User: The target is the delta subunit of the mitochondrial ATP synthase F(1) complex: MFRARRLLLRLAARPPLPPPRARGYADPAAGPVPMAFTFASPTQVFYNGANVKQVDVPTLTGSFGILASHVPTLQVLKPGVVTVYAEDGTATKYFVSSGSVTVHADSTVQVLAEEAVTMDMLDLAAAKSNLEKAVSEMAAASDEAAKAEAQIKVEANEALVKALE

The starting design is a 69-residue minibinder: DPALARILRMIDELSRRHRIAVNGLDNYLRKGIIDREEHDAEVAVLDSGYEARMIQFQRILARILARLQ

Structure prediction before any mutation:
């Protein structure tokens, strides 16, 4: 099972760049350029150089979609949902706490999240309960340390509830 | 003092999580999952977030210590 050909691809290998082509005298076959996507947290690799169609990320300036040939950028993620669209149209959703997205000119994209889990591990009712509890803790906080801790929890659970609604 | 114990735990956890994150990126660089440019860029992002949060916590700690004198 774990000896399948997929393991021989070595999650560390990035697809090689295509050979250079002469531009301007024939339009090669039209079609989306594959996007090589890496998504990892410090403890887990979810994608390693995998070809995907689109990635949606939550950033401080808003949620946006990344397609092949997206302009190069580096942005900080806010807590929220990363959605990965496979070439077959399958969408997989992850909740991330924070991190960054890097888009390179060669259509290589990396999302590095400080914490990430698949959305199917999450429960909306529990997230709403945890949010209510965190808000109550913040209101009842007797000192700056307790208030700061509760505010961090409020921010995290608000993003989680928004993602699961 | 409960406030002192709490802020010290928060500082310790912040430092521990930062170390784990940087070590994970070092490991990915060694395994070739990311290159040096990507590694250095993400470490800089993590360092910036860590420093900002640590400044906040250190100010809270200083105020707690001043009250306990």
């Amino acid at each position: 099972m774990f000896r399948a050909r997929r393991l021989l691809l070595r999650l560390a290998a990035r697809p090689p760049l295509p050979p250079p082509r002469a531009r301007g005298y024939a339009d090669p076959a039209a079609g989306p350029v594959p996007m090589a996507f890496t998504f990892a947290s410090p403890t887990q690799v979810f994608y390693n150089g995998a070809n995907v169609k689109q990635v949606d990320v939550p950033t401080l300036t808003g949620s946006f979609g990344i397609l092949a040939s997206h302009v190069p950028t580096l942005q900080v993620l806010k807590p929220g949902v990363v959605t990965v669209y496979a070439e077959d149209g399958t969408a997989t959703k992850y909740f991330v706490s924070s991190g960054s997205v890097t888009v390179h000119a060669d259509s290589t994209v990396q999302v590095l999240a400080e914490e990430a889990v698949t959305m199917d591990m999450l429960d909306l009712a529990a997230a709403k309960s945890n949010l209510e509890k965190a808000v109550s803790e913040m209101a009842a906080a007797s000192d700056e340390a307790a208030k700061a801790e509760a505010q961090i929890k409020v921010e995290a659970n608000e993003a989680l509830v928004k993602a699961l609604e | 003092d409960p406030a002192l114990a709490r802020i010290l735990r928060m500082i310790d956890e912040l430092s521990r999580r930062h170390r784990i994150a940087v070590n994970g990126l070092d490991n990915y660089l060694r395994k070739g999952i990311i290159d040096r440019e990507e590694h250095d860029a993400e470490v800089a992002v993590l360092d910036s977030g860590y420093e900002a949060r640590m400044i906040q916590f250190q100010r809270i700690l200083a105020r707690i210590l001043a009250r306990l004198q």

How does it sit on the target?

Reply: Its two helices span two regions. Binder residues Arg6, Ile7, Met10, Arg53, Phe57, Ile60 and Arg63 meet a target helix along Glu144 to Ile152. Nearer the binder's connecting loop, Tyr28 lies beside target Pro42, while Glu38 and Glu42 form hydrogen bonds to the target's strands. All structures and binding changes here come from a computational model, not from measurement.

User: The first step is Arg63Ile, in the binder's second helix. The arginine rests against target Glu144 and forms a salt bridge with it. Could this mutation boost binding?

Reply: No, it is predicted to reduce binding. The isoleucine cannot be placed reliably, but losing the charge pair with Glu144 is a plausible cause. The start remains the running best.

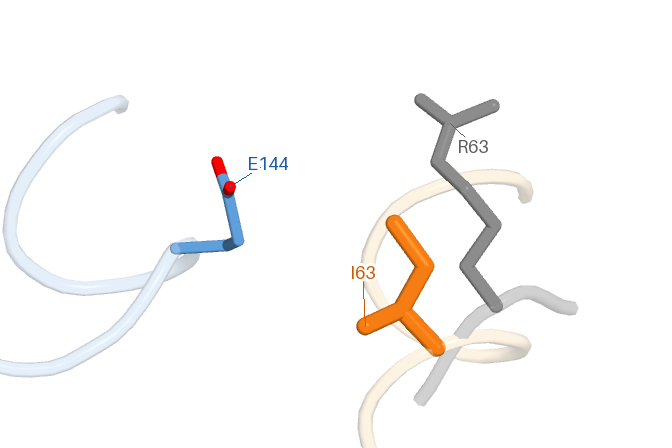
Arg63Ile near target Glu144, with the old side chain in gray, the new one in orange and the target in blue. Only one of the repeated predictions is pictured each time, with dashes for its possible hydrogen bonds; the text follows the consensus of the predictions, so the two can differ.

User: Binder Arg6, in the first helix, touches target Ala145 and Ala146 and makes a salt bridge with Glu149. What outcome would you anticipate for Arg6His?

Reply: A steep predicted decline, with no trustworthy bound arrangement. Histidine is shorter and mostly uncharged, so it probably cannot replace that salt bridge.

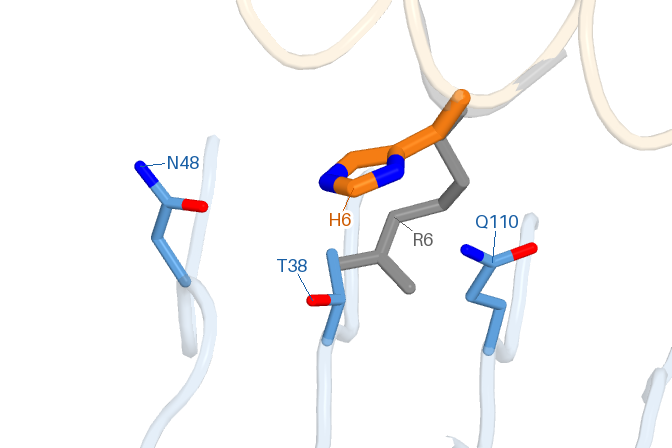
Arg6His, shown with target Thr38, Asn48 and Gln110.

User: Next door, binder Ile7 sits against target Ala145. Would Ile7Trp hurt how the binder sticks?

Reply: Yes, it's predicted to hurt badly. The new contacts are uncertain, though a bulky indole may not fit where the two helices come close.

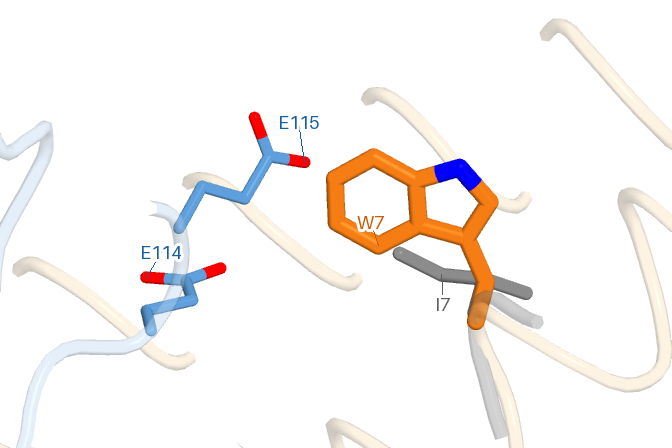
Ile7Trp, shown with target Glu114 and Glu115.

User: Ile60, in the binder's second helix, leans on target Glu144 and Ala145. Tell me whether Ile60Leu improves affinity.

Reply: No, predicted affinity drops sharply, and the binder's placement becomes unclear. Leucine matches isoleucine in size and hydrophobic character, which suggests that the side chain's exact shape matters here.

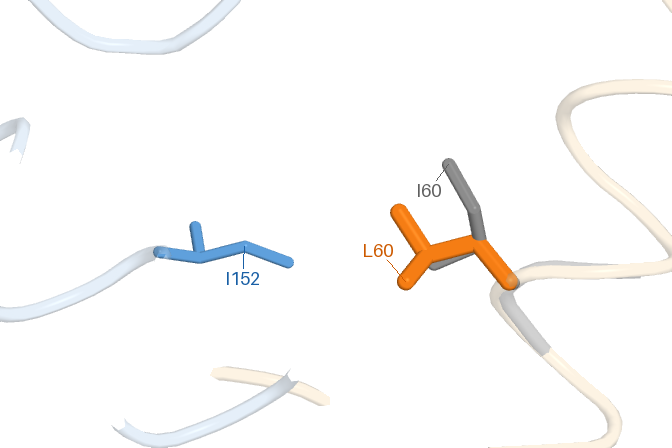
Ile60Leu, shown with target Ile152.

User: Could Ile60Thr, at that same contact with Glu144 and Ala145, strengthen binding?

Reply: No, modelled binding is much weaker, again without a dependable structure. Threonine keeps isoleucine's branch near the backbone but is smaller and polar. Taken with leucine, it suggests that this spot needs both the shape and the nonpolar bulk of isoleucine.

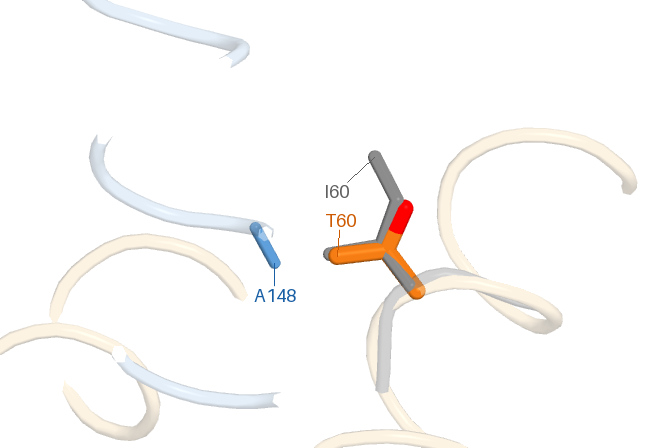
Ile60Thr, shown with target Ala148.

User: What would you expect from Arg6Trp together with Ile34Trp? Binder Arg6 pairs with target Glu149, while Ile34, in the binder's loop, has no consistent target contact.

Reply: A large decline in predicted binding. Neither tryptophan has a well-defined position. The lost salt bridge may contribute, but this step cannot separate the two mutations.

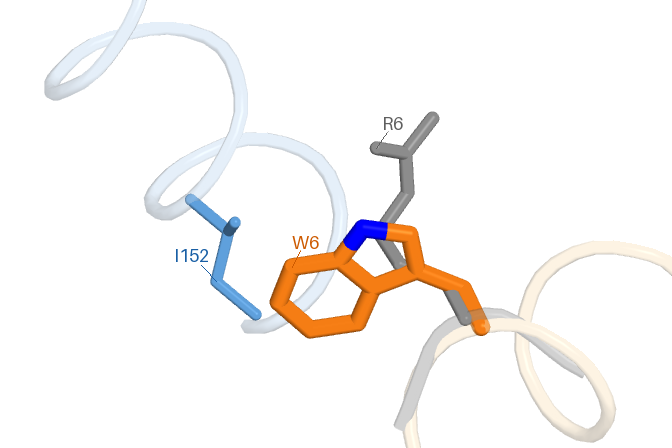
Arg6Trp from the paired mutations, shown with target Ile152.

User: Would Arg6Trp alone hurt, replacing the arginine that meets target Ala145, Ala146 and Glu149?

Reply: Yes, it's predicted to hurt greatly, with the contacts unresolved. That is enough to account for the pair's decline and leaves the effect of Ile34Trp unknown. Both histidine and tryptophan fare poorly at position 6, so arginine's reach and positive charge probably matter.

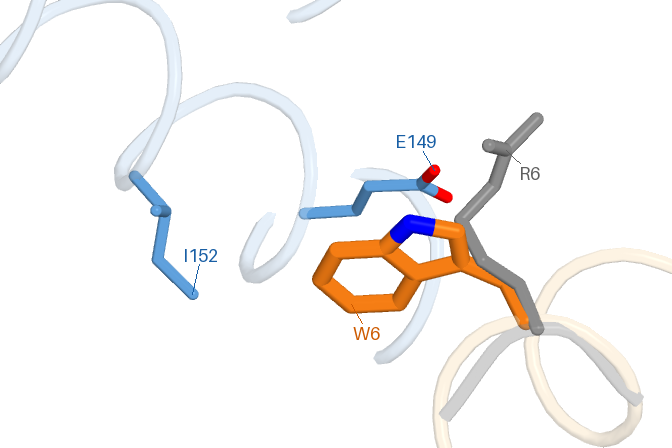
Arg6Trp, shown with target Glu149 and Ile152.

User: Met10, in the binder's first helix, lies against target Ala145, Ala148 and Glu149. Does Met10Leu improve affinity?

Reply: Yes, predicted affinity improves. Leu10 touches only Glu149, and binder Ile33 loses its contact with target Asn48, so the contacts don't explain the gain. Leucine is less flexible than methionine and might cost less to hold in place. The Met10Leu variant becomes the running best.

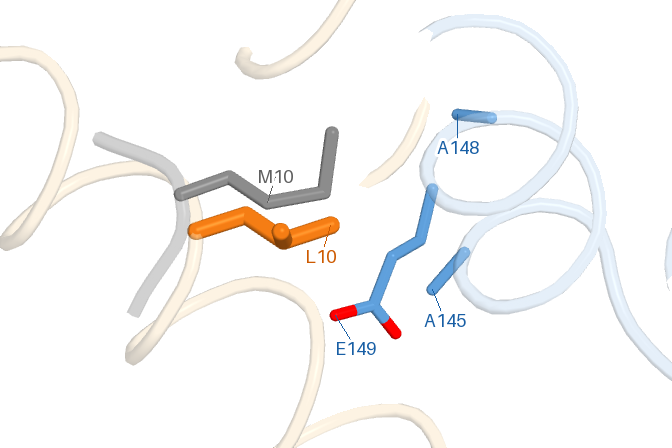
Met10Leu, shown with target Ala145, Ala148 and Glu149.

User: On that background, could Tyr28Ile with Ile60His boost binding? Tyr28, in the binder's first helix, covers target Ala40, Ser41, Pro42 and Val45 and hydrogen-bonds to the backbone of Ser41, Pro42 and Gln44. Binder Ile60 meets target Glu144 and Ala145.

Reply: No, the pair is expected to reduce binding severely, and neither new side chain can be located with confidence. Isoleucine lacks tyrosine's hydroxyl, but position 60 has already been sensitive to change, so the loss cannot be assigned to either mutation.

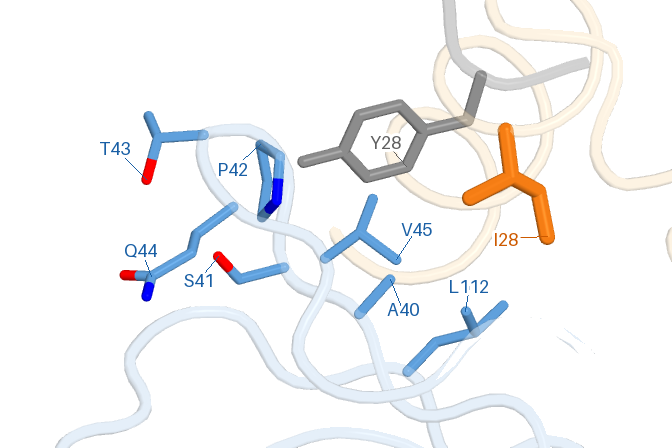
Tyr28Ile, shown with target Ala40 through Val45 and Leu112.

User: Gly24, in the binder's first helix, just grazes target Pro42. What would you anticipate from Gly24Arg?

Reply: A marked fall in computed binding, with no settled pose. There may be too little room near Pro42 for a long side chain where glycine has none. The running best keeps Gly24.

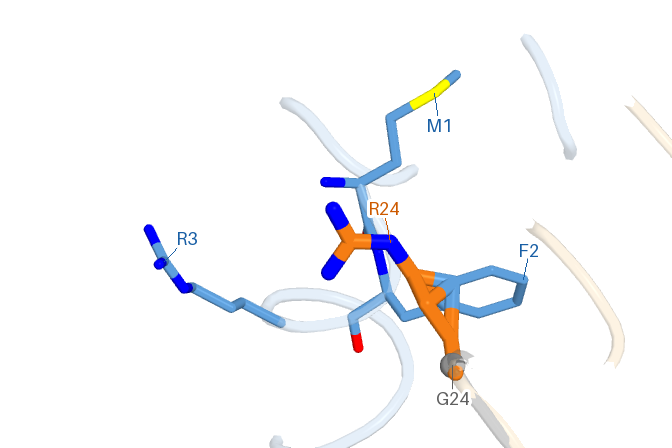
Gly24Arg, shown with target Met1, Phe2 and Arg3.

User: In the same helix, binder Ile20 makes no lasting target contact and Leu25 only brushes target Leu112. Would Ile20Arg plus Leu25Met hurt?

Reply: No, they're predicted to help a great deal. Met25 nestles against target Pro42 and Leu112, while Arg20 only skims Pro42. Methionine's longer, flexible chain may bridge those nonpolar surfaces, although neither mutation is tested alone. Both join Met10Leu in the running best.

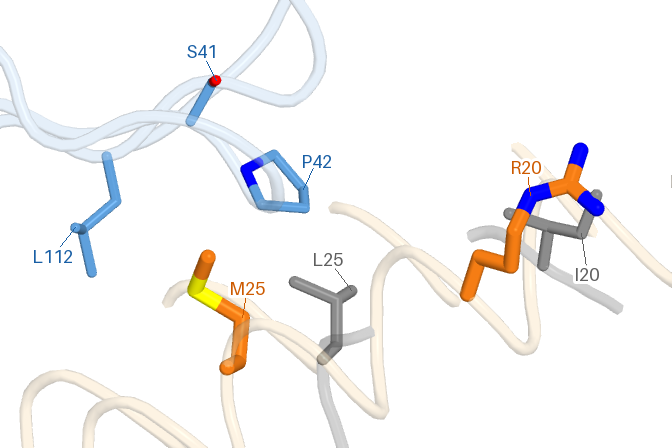
Leu25Met and Ile20Arg, shown with target Ser41, Pro42 and Leu112.

User: Glu38, in the binder's second helix, now touches target Thr102 and Gln110 and hydrogen-bonds to His104. Tell me whether Glu38Ala improves affinity.

Reply: Yes, predicted affinity rises substantially. Ala38 still touches Gln110, and binder Asp35 gains hydrogen bonds to target His104 and Gln110, including a backbone bond to Gln110. The small side chain plausibly lets the binder's loop settle against the strands, so giving up a hydrogen bond can pay when a neighbor takes over. Glu38Ala is carried forward.

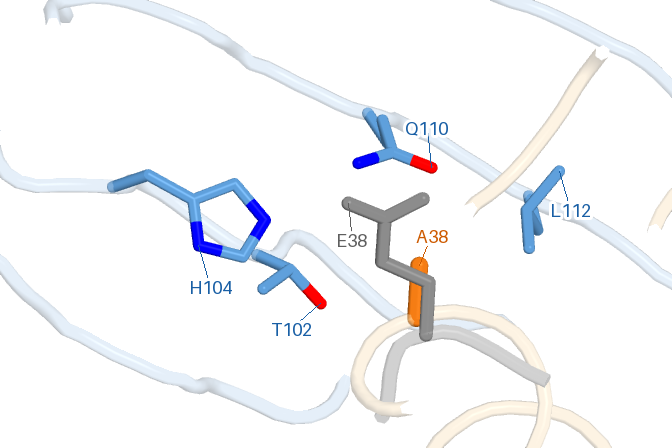
Glu38Ala, shown with target Thr102, His104, Gln110 and Leu112.

User: Beside it, binder Glu37 rests on target Thr102 and His104. Could Glu37Val boost binding?

Reply: No, modelled binding stays about level. Valine keeps the His104 contact and loses Thr102, suggesting that neither the latter contact nor the negative charge is essential. The running best retains Glu37.

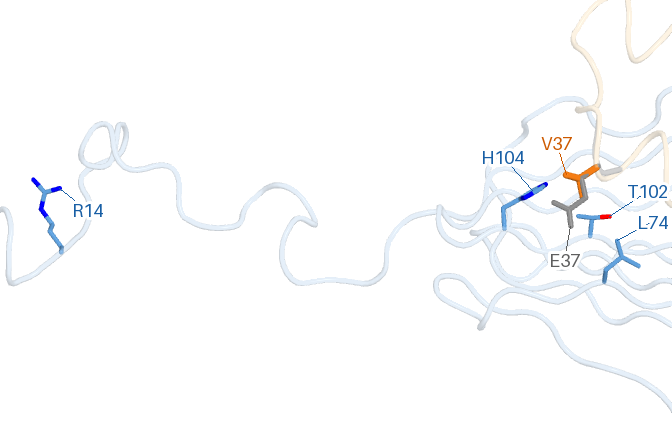
Glu37Val, shown with target Arg14, Leu74, Thr102 and His104.

User: What outcome would you expect from Ala38Lys with Arg53Lys, both in the binder's second helix? Ala38 touches target Gln110, while Arg53 lies against target Ile152 and forms a salt bridge with Glu155.

Reply: A large predicted decline, leaving the interface uncertain. Lysine at 38 may crowd the space that alanine opens, and lysine at 53 keeps the charge but has less reach than arginine. Either or both could be responsible, and neither is kept.

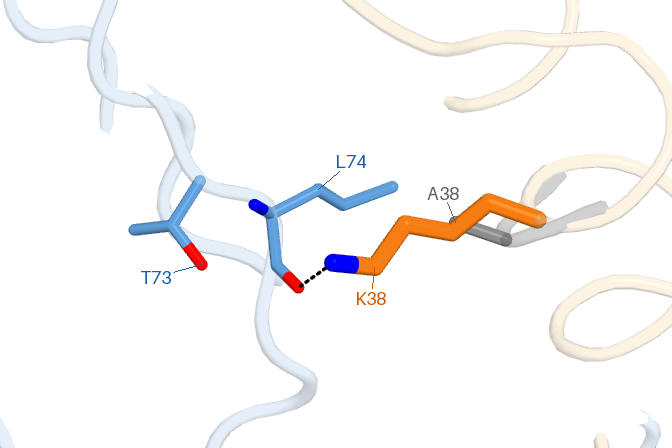
Ala38Lys, shown with target Thr73 and Leu74.

User: Would Tyr28His hurt? The binder's tyrosine still contacts target Ala40, Ser41, Pro42 and Val45, with hydrogen bonds to the backbone of Ser41, Pro42 and Gln44.

Reply: No, the prediction shows no real effect. His28 retains only the hydrogen bond to the Ser41 backbone, while binder Met25 gains a contact with Ser41. That may compensate in part, but the contacts don't fully explain the tolerance. Tyr28 stays in the running best.

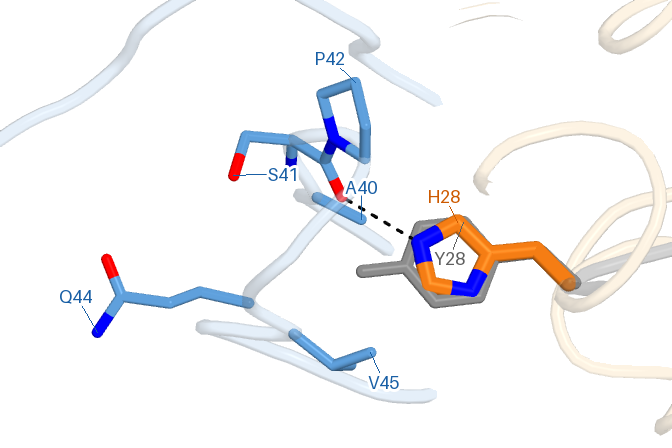
Tyr28His, shown with target Ala40, Ser41, Pro42, Gln44 and Val45.

User: Phe57, in the binder's second helix, presses on target Ile152. Does Phe57Leu improve affinity?

Reply: No, computed affinity is roughly steady. Leucine loses the Ile152 contact and only lightly touches target Ala148, so the aromatic ring seems to contribute little. The running best is unchanged.

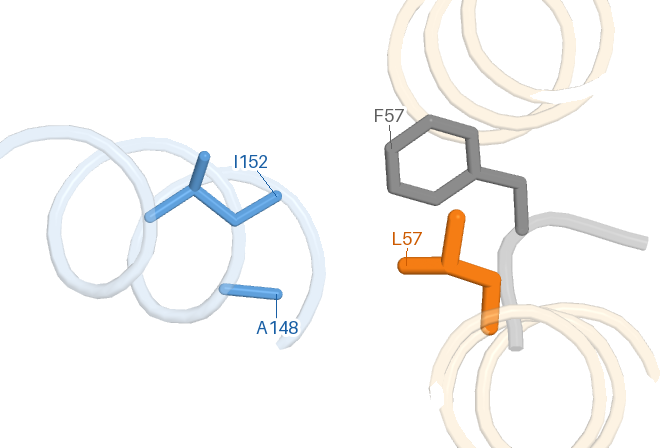
Phe57Leu, shown with target Ala148 and Ile152.

User: Which design ranks highest overall?

Reply: The one carrying Met10Leu, Ile20Arg, Leu25Met and Glu38Ala: DPALARILRLIDELSRRHRRAVNGMDNYLRKGIIDREAHDAEVAVLDSGYEARMIQFQRILARILARLQ

It is predicted to bind far better than the start, and its interface is modelled with confidence.

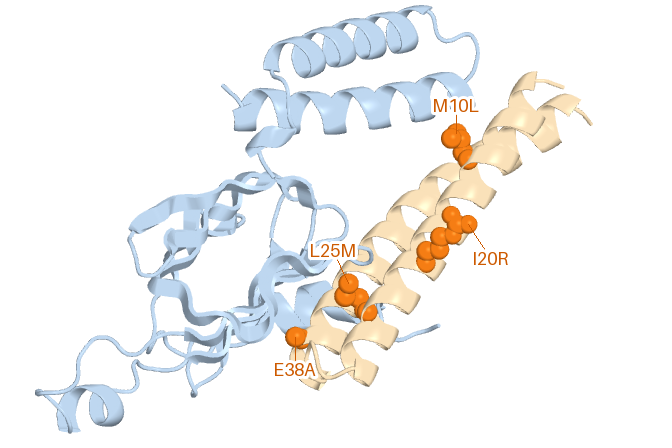
The whole final complex, with the target in pale blue, the binder in pale orange and the side chains that differ from the start as orange spheres.

User: What does this target want from a binder?

Reply: Along the target's acidic helix, the predictions favor arginine at binder positions 6 and 63, paired with target Glu149 and Glu144. They also favor isoleucine at 7 and 60, close against target Ala145, and leucine over methionine at 10.

Near target Pro42 and Leu112, they favor binder Met25, tested only together with Arg20, and a ring that can form hydrogen bonds at 28, either tyrosine or histidine. Against the strands, they prefer a small residue, alanine, at 38, with binder Asp35 bonding to target His104 and Gln110. Positions 37 and 57 look more forgiving, accepting valine and leucine respectively.

The predictions argue against removing the positive charge at 6 or 63, putting tryptophan at 7 or arginine at 24, and combining lysines at 38 and 53. They also disfavor replacing Ile60, even with a residue as similar as leucine.